# Side-chain choices in a minibinder for an HxlR regulator

The target is an HxlR family transcriptional regulator from *Chitinophaga*.

Target sequence: MYQKKIPEVLDCGIAVAVKVIGGKWKAWIIDCIRRGVARPSAIHREMEVVNPRIINLHLKELEEMGIVYKEIFAEVPARVEYRLTTVGRSLLPVINVLEQWGNENKEYVNGHHAEYILGNN

Starting binder sequence: GLSPEEAARLLDELSDELGERNKDAYERMIDEAFYASASQGVTEQADYERLIIAHARAHLRELDEQQ

Here is the predicted structure of the unmutated complex.
């Protein structure tokens, strides 16, 4: 039997996936890295609207979960590049499907939310 | 030392100042801090943030000396 702290939803596959790619920023970071935007400064530039501290925190979390790893290049200036692990690369089809669904439904979702916030009707 | 909240605020302030004054220096600072973190085996977010602060300050001092 499982022996997790939060009993009824522990280790559910959806919860695991959401832990990895949930929120606005982790999936965006993974997408950057798959496109070759792999240096920390380049990731920060791509995600300029996001607080750099949050980007750094998410990179650390993704590394701790085994989704990304650092490759170190001893040069001047010295640099680090992020890479997707095998498990991290296996998330790409999932991200693609989420992106497709979002693109197909964003006008409906954003329009419905805007009507709710503005009190239309 | 700085509390985590104070370090986060200072990091944001120095990063914003450096980026406005010299975008290339900001990018070098970020890459240097990440490299230093990897080389030193830094695992705690707070220690990483202190590295960023130290590197940002060094770059800002260098820019001030060039005025």

All structures and binding outcomes here are computed predictions, with no experimental measurements behind them.

## 1. E27D and Q45E

In the starting binder, the first baseline, E27 on helix 2 touches target S41 and forms a salt bridge with R45. Binder Q45 on helix 3 grazes target R53, N56, L57 and K60. Is the E27D, Q45E variant predicted to outperform the baseline?

No, it underperforms and is dropped. Its placement is too uncertain for contacts to explain why.

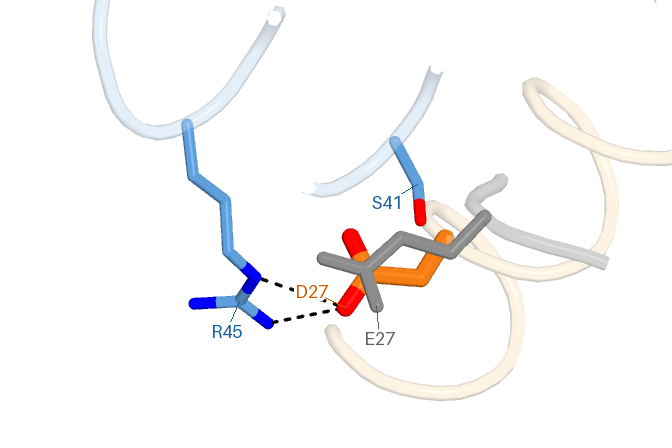
E27D is shown with the old side chain gray, the new one orange, and target S41 and R45 blue. In every panel, a dashed line is a polar contact in that particular model; the description keeps to bonds found in a majority of the models.

## 2. Y48F

Binder Y48 on helix 3 rests against target N56. Does Y48F help or harm predicted binding?

It helps greatly, and the variant becomes the baseline. F48 keeps that contact, binder Q45 gains a hydrogen bond to target N56, and binder Y35 reaches target A74, although binder Y26 loses its hydrogen bond to target H44. Removing the hydroxyl may let the ring settle without burying a polar group.

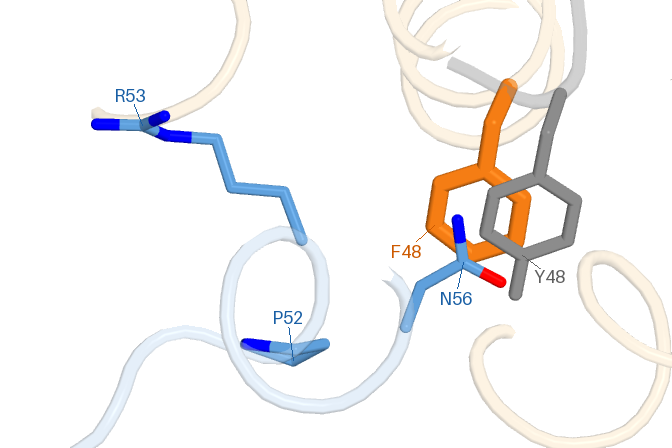
Y48F is shown with target P52, R53 and N56.

## 3. D31W and Y35F

On helix 2, binder D31 hydrogen-bonds to the backbone and side chain of target S41. Binder Y35 lies against target I72, A74, A78, R79 and V80. Do D31W and Y35F strengthen or weaken the modelled complex?

They weaken it greatly, leaving no reliable placement. Bulky tryptophan probably cannot reproduce aspartate's bonds, though the lost tyrosine hydroxyl may also matter.

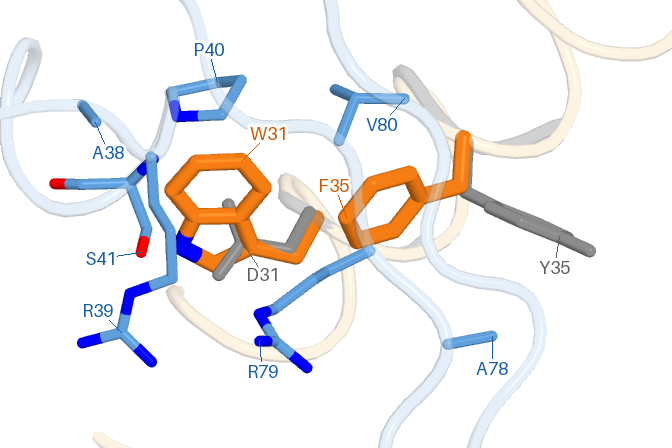
D31W and Y35F are overlaid on the baseline pose near target P40, S41, A78 and V80.

## 4. E27I

Binder E27 touches target S41 and pairs with R45. Is E27I expected to bind better than the baseline?

No, it does worse. Isoleucine only brushes those residues, and the lost charge pairing probably outweighs a regained hydrogen bond between binder Y26 and target H44.

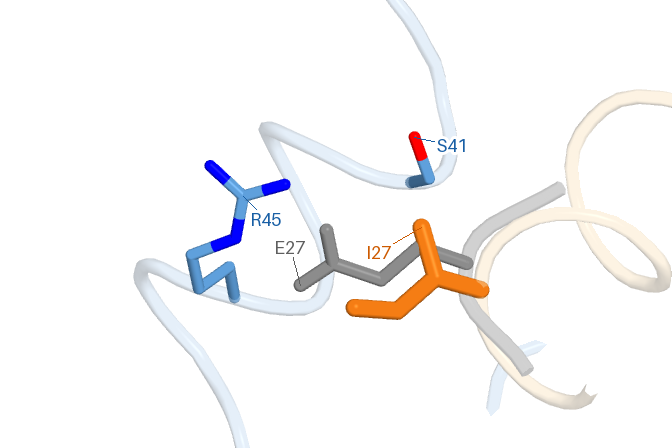
E27I is shown beside target S41 and R45.

## 5. E32D and Q45E

Binder E32 on helix 2 has no lasting target contact. Binder Q45 hydrogen-bonds to target N56 and the R53 backbone, and touches L57. Do E32D and Q45E help or harm predicted binding?

Neither, really, so the baseline stays. D32 grazes target A78, while E45 keeps target L57 and forms a salt bridge with R53. That attraction may offset the lost hydrogen bonds.

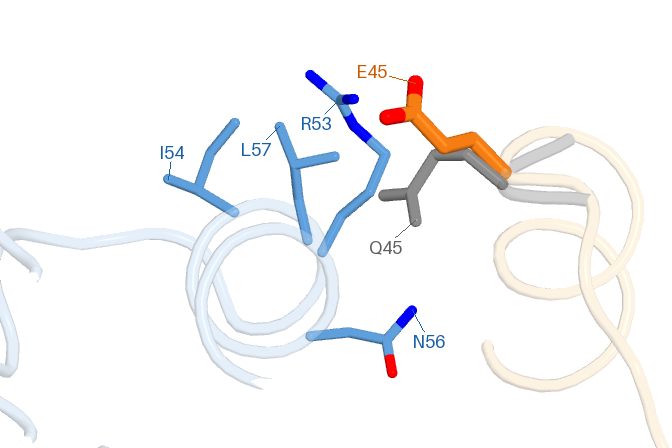
Q45E is shown with target R53, I54, N56 and L57.

## 6. Y35Q and Q45H

Binder Y35 covers the largely nonpolar patch around target I72 and V80, and binder Q45 bonds to target R53 and N56. Do Y35Q and Q45H strengthen or weaken the predicted complex?

They weaken it sharply. Q35 touches only target A78, bonding to its backbone. H45 meets target N56, L57 and K60 without glutamine's hydrogen bonds. Either loss could be responsible.

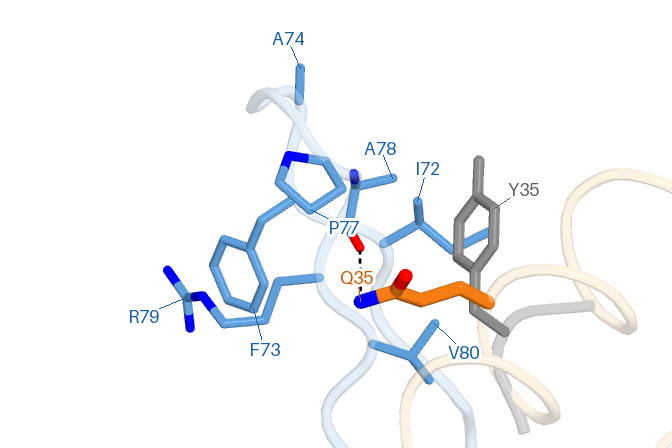
Y35Q is shown among target I72, A74, A78, R79 and V80.

## 7. E27D

Binder E27 contacts target S41 and R45. Does E27D alone outperform the baseline in the predictions?

No, it is on par and is not kept. Aspartate preserves both the S41 contact and the R45 salt bridge, suggesting that charge matters more than length here.

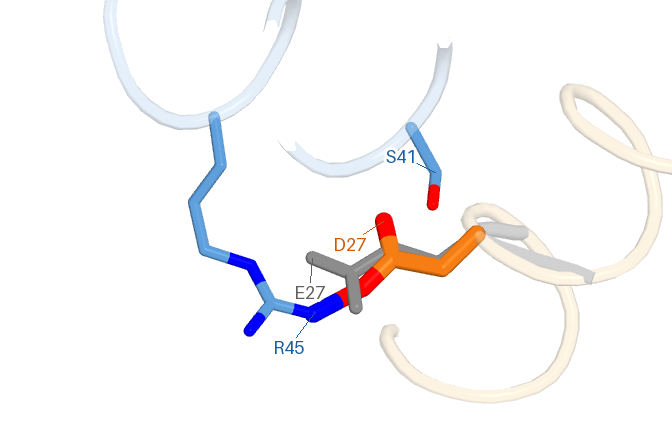
E27D is shown beside target S41 and R45.

## 8. D31L and F34Y

Binder D31 bonds to target S41, and binder F34, a turn along helix 2, presses against target P40 and N56. Do D31L and F34Y help or harm computed binding?

They harm it severely, and no dependable arrangement emerges. Leucine's side chain cannot hydrogen-bond, and tyrosine may push a hydroxyl into a snug site, but the two effects cannot be separated.

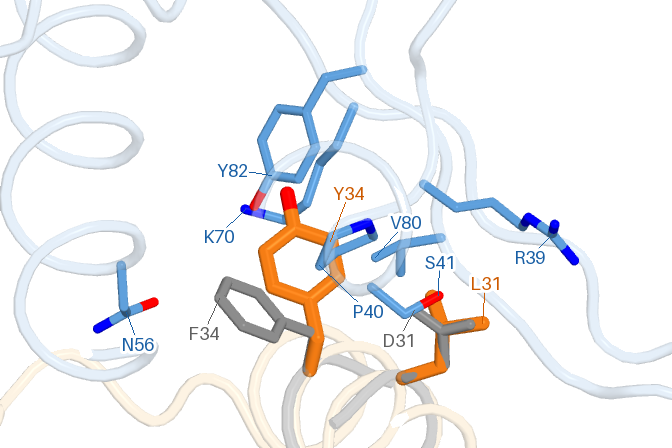
D31L and F34Y are overlaid on the baseline pose near target P40, S41, N56 and Y82.

## 9. F34I and E49K

Binder F34 meets target P40 and N56, while binder E49 on helix 3 forms a salt bridge with target R53. Do F34I and E49K strengthen or weaken the modelled complex?

They weaken it greatly, leaving the binder's position unresolved. Isoleucine may fill the ring's space poorly, and lysine may repel the arginine.

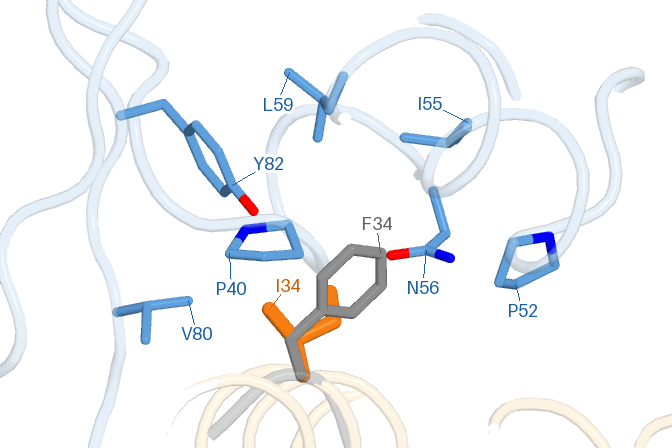
F34I is overlaid on the baseline pose near target P40, I55, N56, L59 and Y82.

## 10. Y35M and E49Y

Binder Y35 spans the patch around target I72, and binder E49 pairs with target R53. Is the Y35M, E49Y variant predicted to beat the baseline?

No, it falls far short, with no trustworthy placement. Giving up both a broad ring at 35 and a negative charge at 49 is a plausible cause.

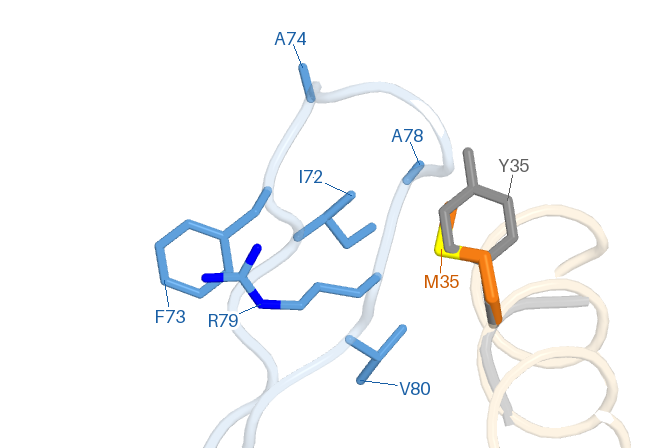
Y35M is shown among target I72, A74, A78, R79 and V80.

## 11. Y35D and F48T

Binder Y35 lies on that same patch, and binder F48 on target N56. Do Y35D and F48T help or harm predicted binding?

They harm it. D35 forms a salt bridge with target R39, bonds to the V80 backbone and still touches A78 and R79, while T48 loses regular contact. The new polar links apparently cannot make up for the two rings.

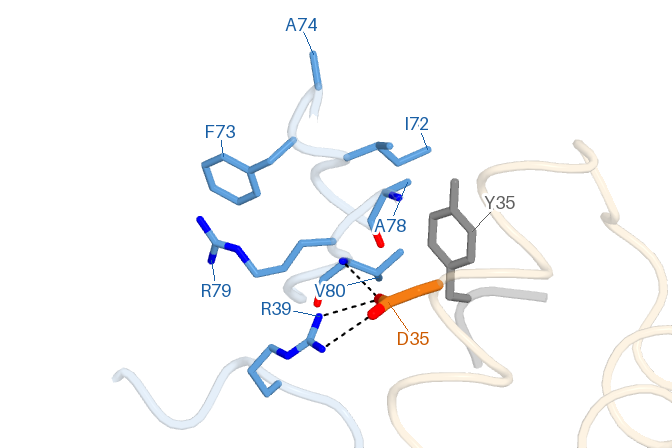
Y35D is shown with target R39, I72, A78, R79 and V80.

## 12. D31Q and F34R

Binder D31 bonds to target S41, and binder F34 sits against target P40 and N56. Do D31Q and F34R strengthen or weaken the computed complex?

They weaken it greatly, and the binder finds no clear position. Glutamine may be too long for the S41 bonds, and arginine may bring charge into a site better suited to a nonpolar ring.

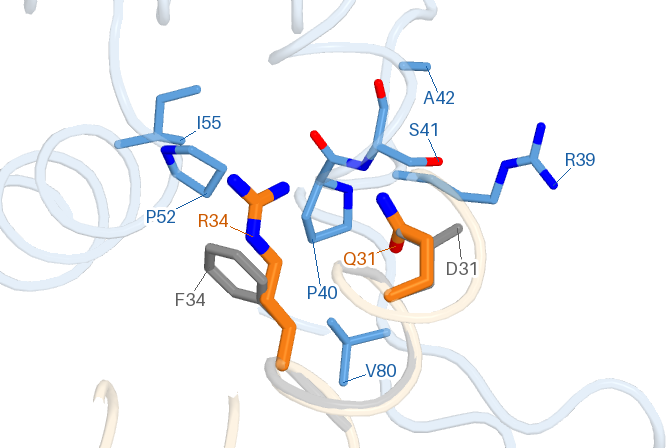
D31Q and F34R are overlaid on the baseline pose near target R39, P40, S41 and I55.

## 13. Y26Q and E27Q

Binder Y26 on helix 2 leans on target H44, and binder E27 contacts target S41 and R45. Is the Y26Q, E27Q variant expected to outperform the baseline?

No, it does far worse. Neither glutamine holds a contact, the binder shifts, and its E49 loses the salt bridge to target R53. The original pair may help align helix 2.

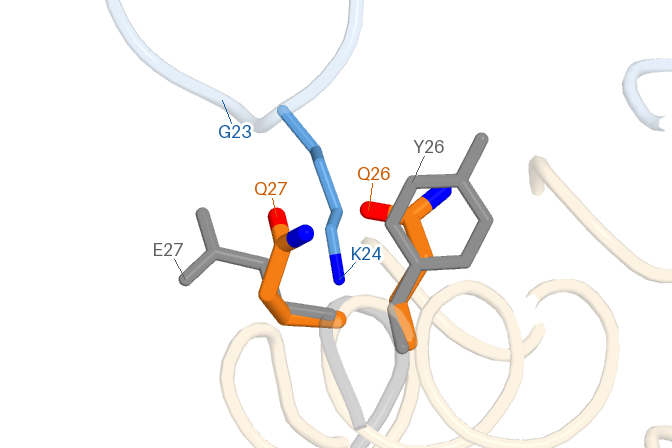
Y26Q and E27Q are shown near target G23 and K24, with the old binder overlaid on the new pose.

## 14. L11A and S39V

Binder L11 on helix 1 touches target R53, while binder S39 on helix 2 has no regular target partner. Do L11A and S39V help or harm predicted binding?

They help, and both enter the baseline. A11 gives up its contact, and V39 brushes target I72. Binder D12 now rests against target R53, and binder Y26 regains its hydrogen bond to target H44. Alanine may make room around the arginine, or valine may suit the nonpolar patch; neither is tested alone.

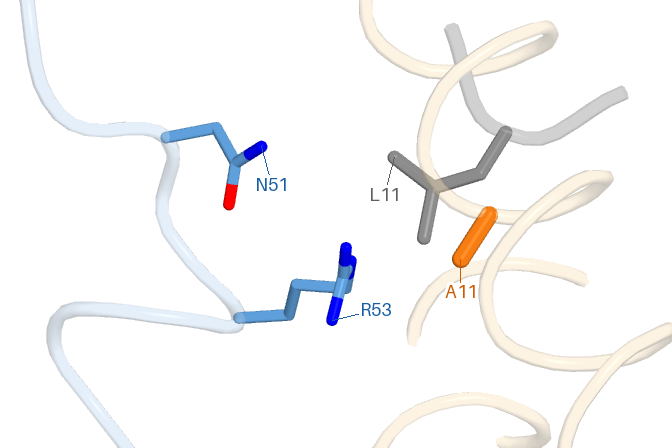
L11A is shown with target N51 and R53.

## 15. E27R and Q45M

Binder E27 pairs with target R45, and binder Q45 bonds to target R53 and N56. Do E27R and Q45M strengthen or weaken the modelled complex?

They weaken it greatly. R27 touches target S41 and R45, putting two positive charges close together. M45 meets target R53 and L57 without hydrogen bonds. Repulsion and lost bonding may both contribute.

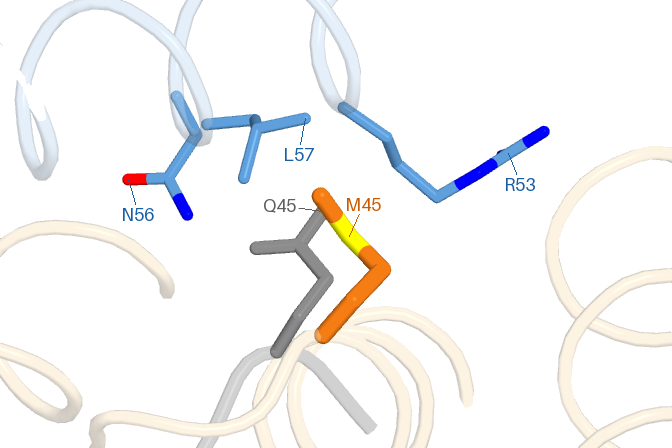
Q45M is shown with target R53, N56 and L57.

## 16. R21E and Q45L

Binder R21 on helix 1 has no persistent target contact, whereas binder Q45 engages target R53, N56 and L57. Is the R21E, Q45L variant predicted to surpass the baseline?

No, it fares far worse and cannot be placed reliably. Leucine lacks glutamine's hydrogen-bonding amide, though the charge reversal at 21 could also disturb the binder itself.

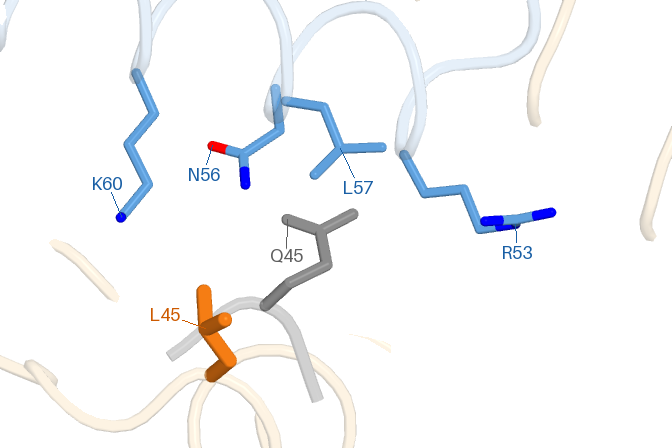
Q45L is overlaid on the baseline pose near target R53, N56, L57 and K60.

## 17. Y26L

Binder Y26 hydrogen-bonds to target H44 and lies against both H44 and P52. Does Y26L help or harm computed binding?

It harms it severely, leaving no convincing arrangement. With the rest of this baseline unchanged, leucine seems unable to stand in for tyrosine.

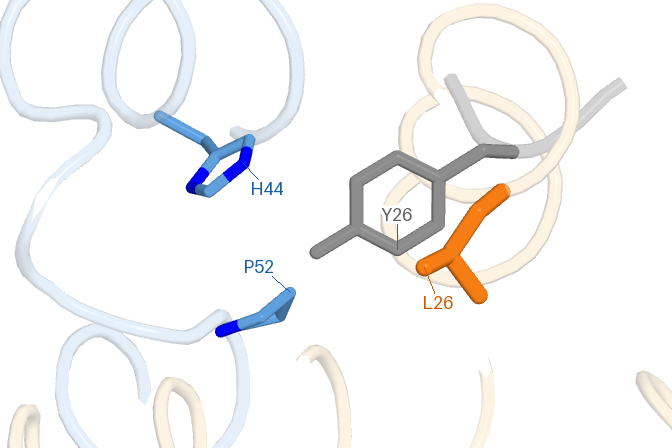
Y26L is overlaid on the baseline pose near target H44 and P52.

## 18. Y26L and E27D

Binder Y26 contacts target H44 and P52, and binder E27 contacts target S41 and R45. Do Y26L and E27D together strengthen or weaken the predicted complex?

They strengthen it, and both are kept. L26 only grazes target H44, while D27 keeps the salt bridge and nestles against target S41 and R45. Binder D24 gains a salt bridge to target R45, and binder D12 and S15 settle against target N51 and P52, respectively.

Y26L alone does far worse, and E27D alone is neutral on an earlier baseline, so the replacements appear interdependent. Shortening both neighbours may allow a closer fit.

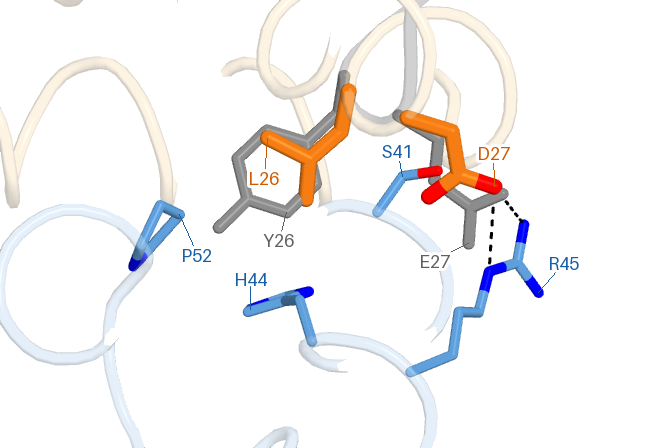
Y26L and E27D are shown with target S41, H44, R45 and P52.

## The best design and what the target favors

Variant 18 is the best overall, carrying L11A, Y26L, E27D, S39V and Y48F. It is predicted to bind far better than the start, with a confidently modelled interface.

Final binder sequence: GLSPEEAARLADELSDELGERNKDALDRMIDEAFYASAVQGVTEQADFERLIIAHARAHLRELDEQQ

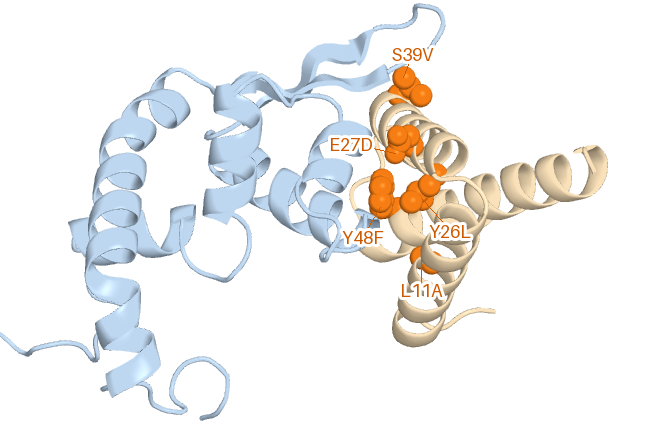
The final complex shows the target in pale blue and the binder in pale orange, with side chains that differ from the start as orange spheres.

On binder helix 2, the predictions favor an acid at 27 for target R45 and aspartate at 31 for target S41. Nonpolar I30 and F34 cover the surface around target P40, and Y35 spans the patch around target I72 and V80. Leucine at 26 is favored only alongside D27.

On helix 3, they favor phenylalanine over tyrosine at 48, against target N56, and glutamine at 45 for hydrogen bonding, with glutamate tolerated in one pairing. Binder E49, together with D12 on helix 1, supplies negative charge for target R53.

The predictions argue against placing positive charges opposite these arginines, removing the rings at 34 and 35, or putting nonpolar side chains at 27, 31 or 45. Most of these cautions come from paired replacements, so the cost of each one alone is less certain.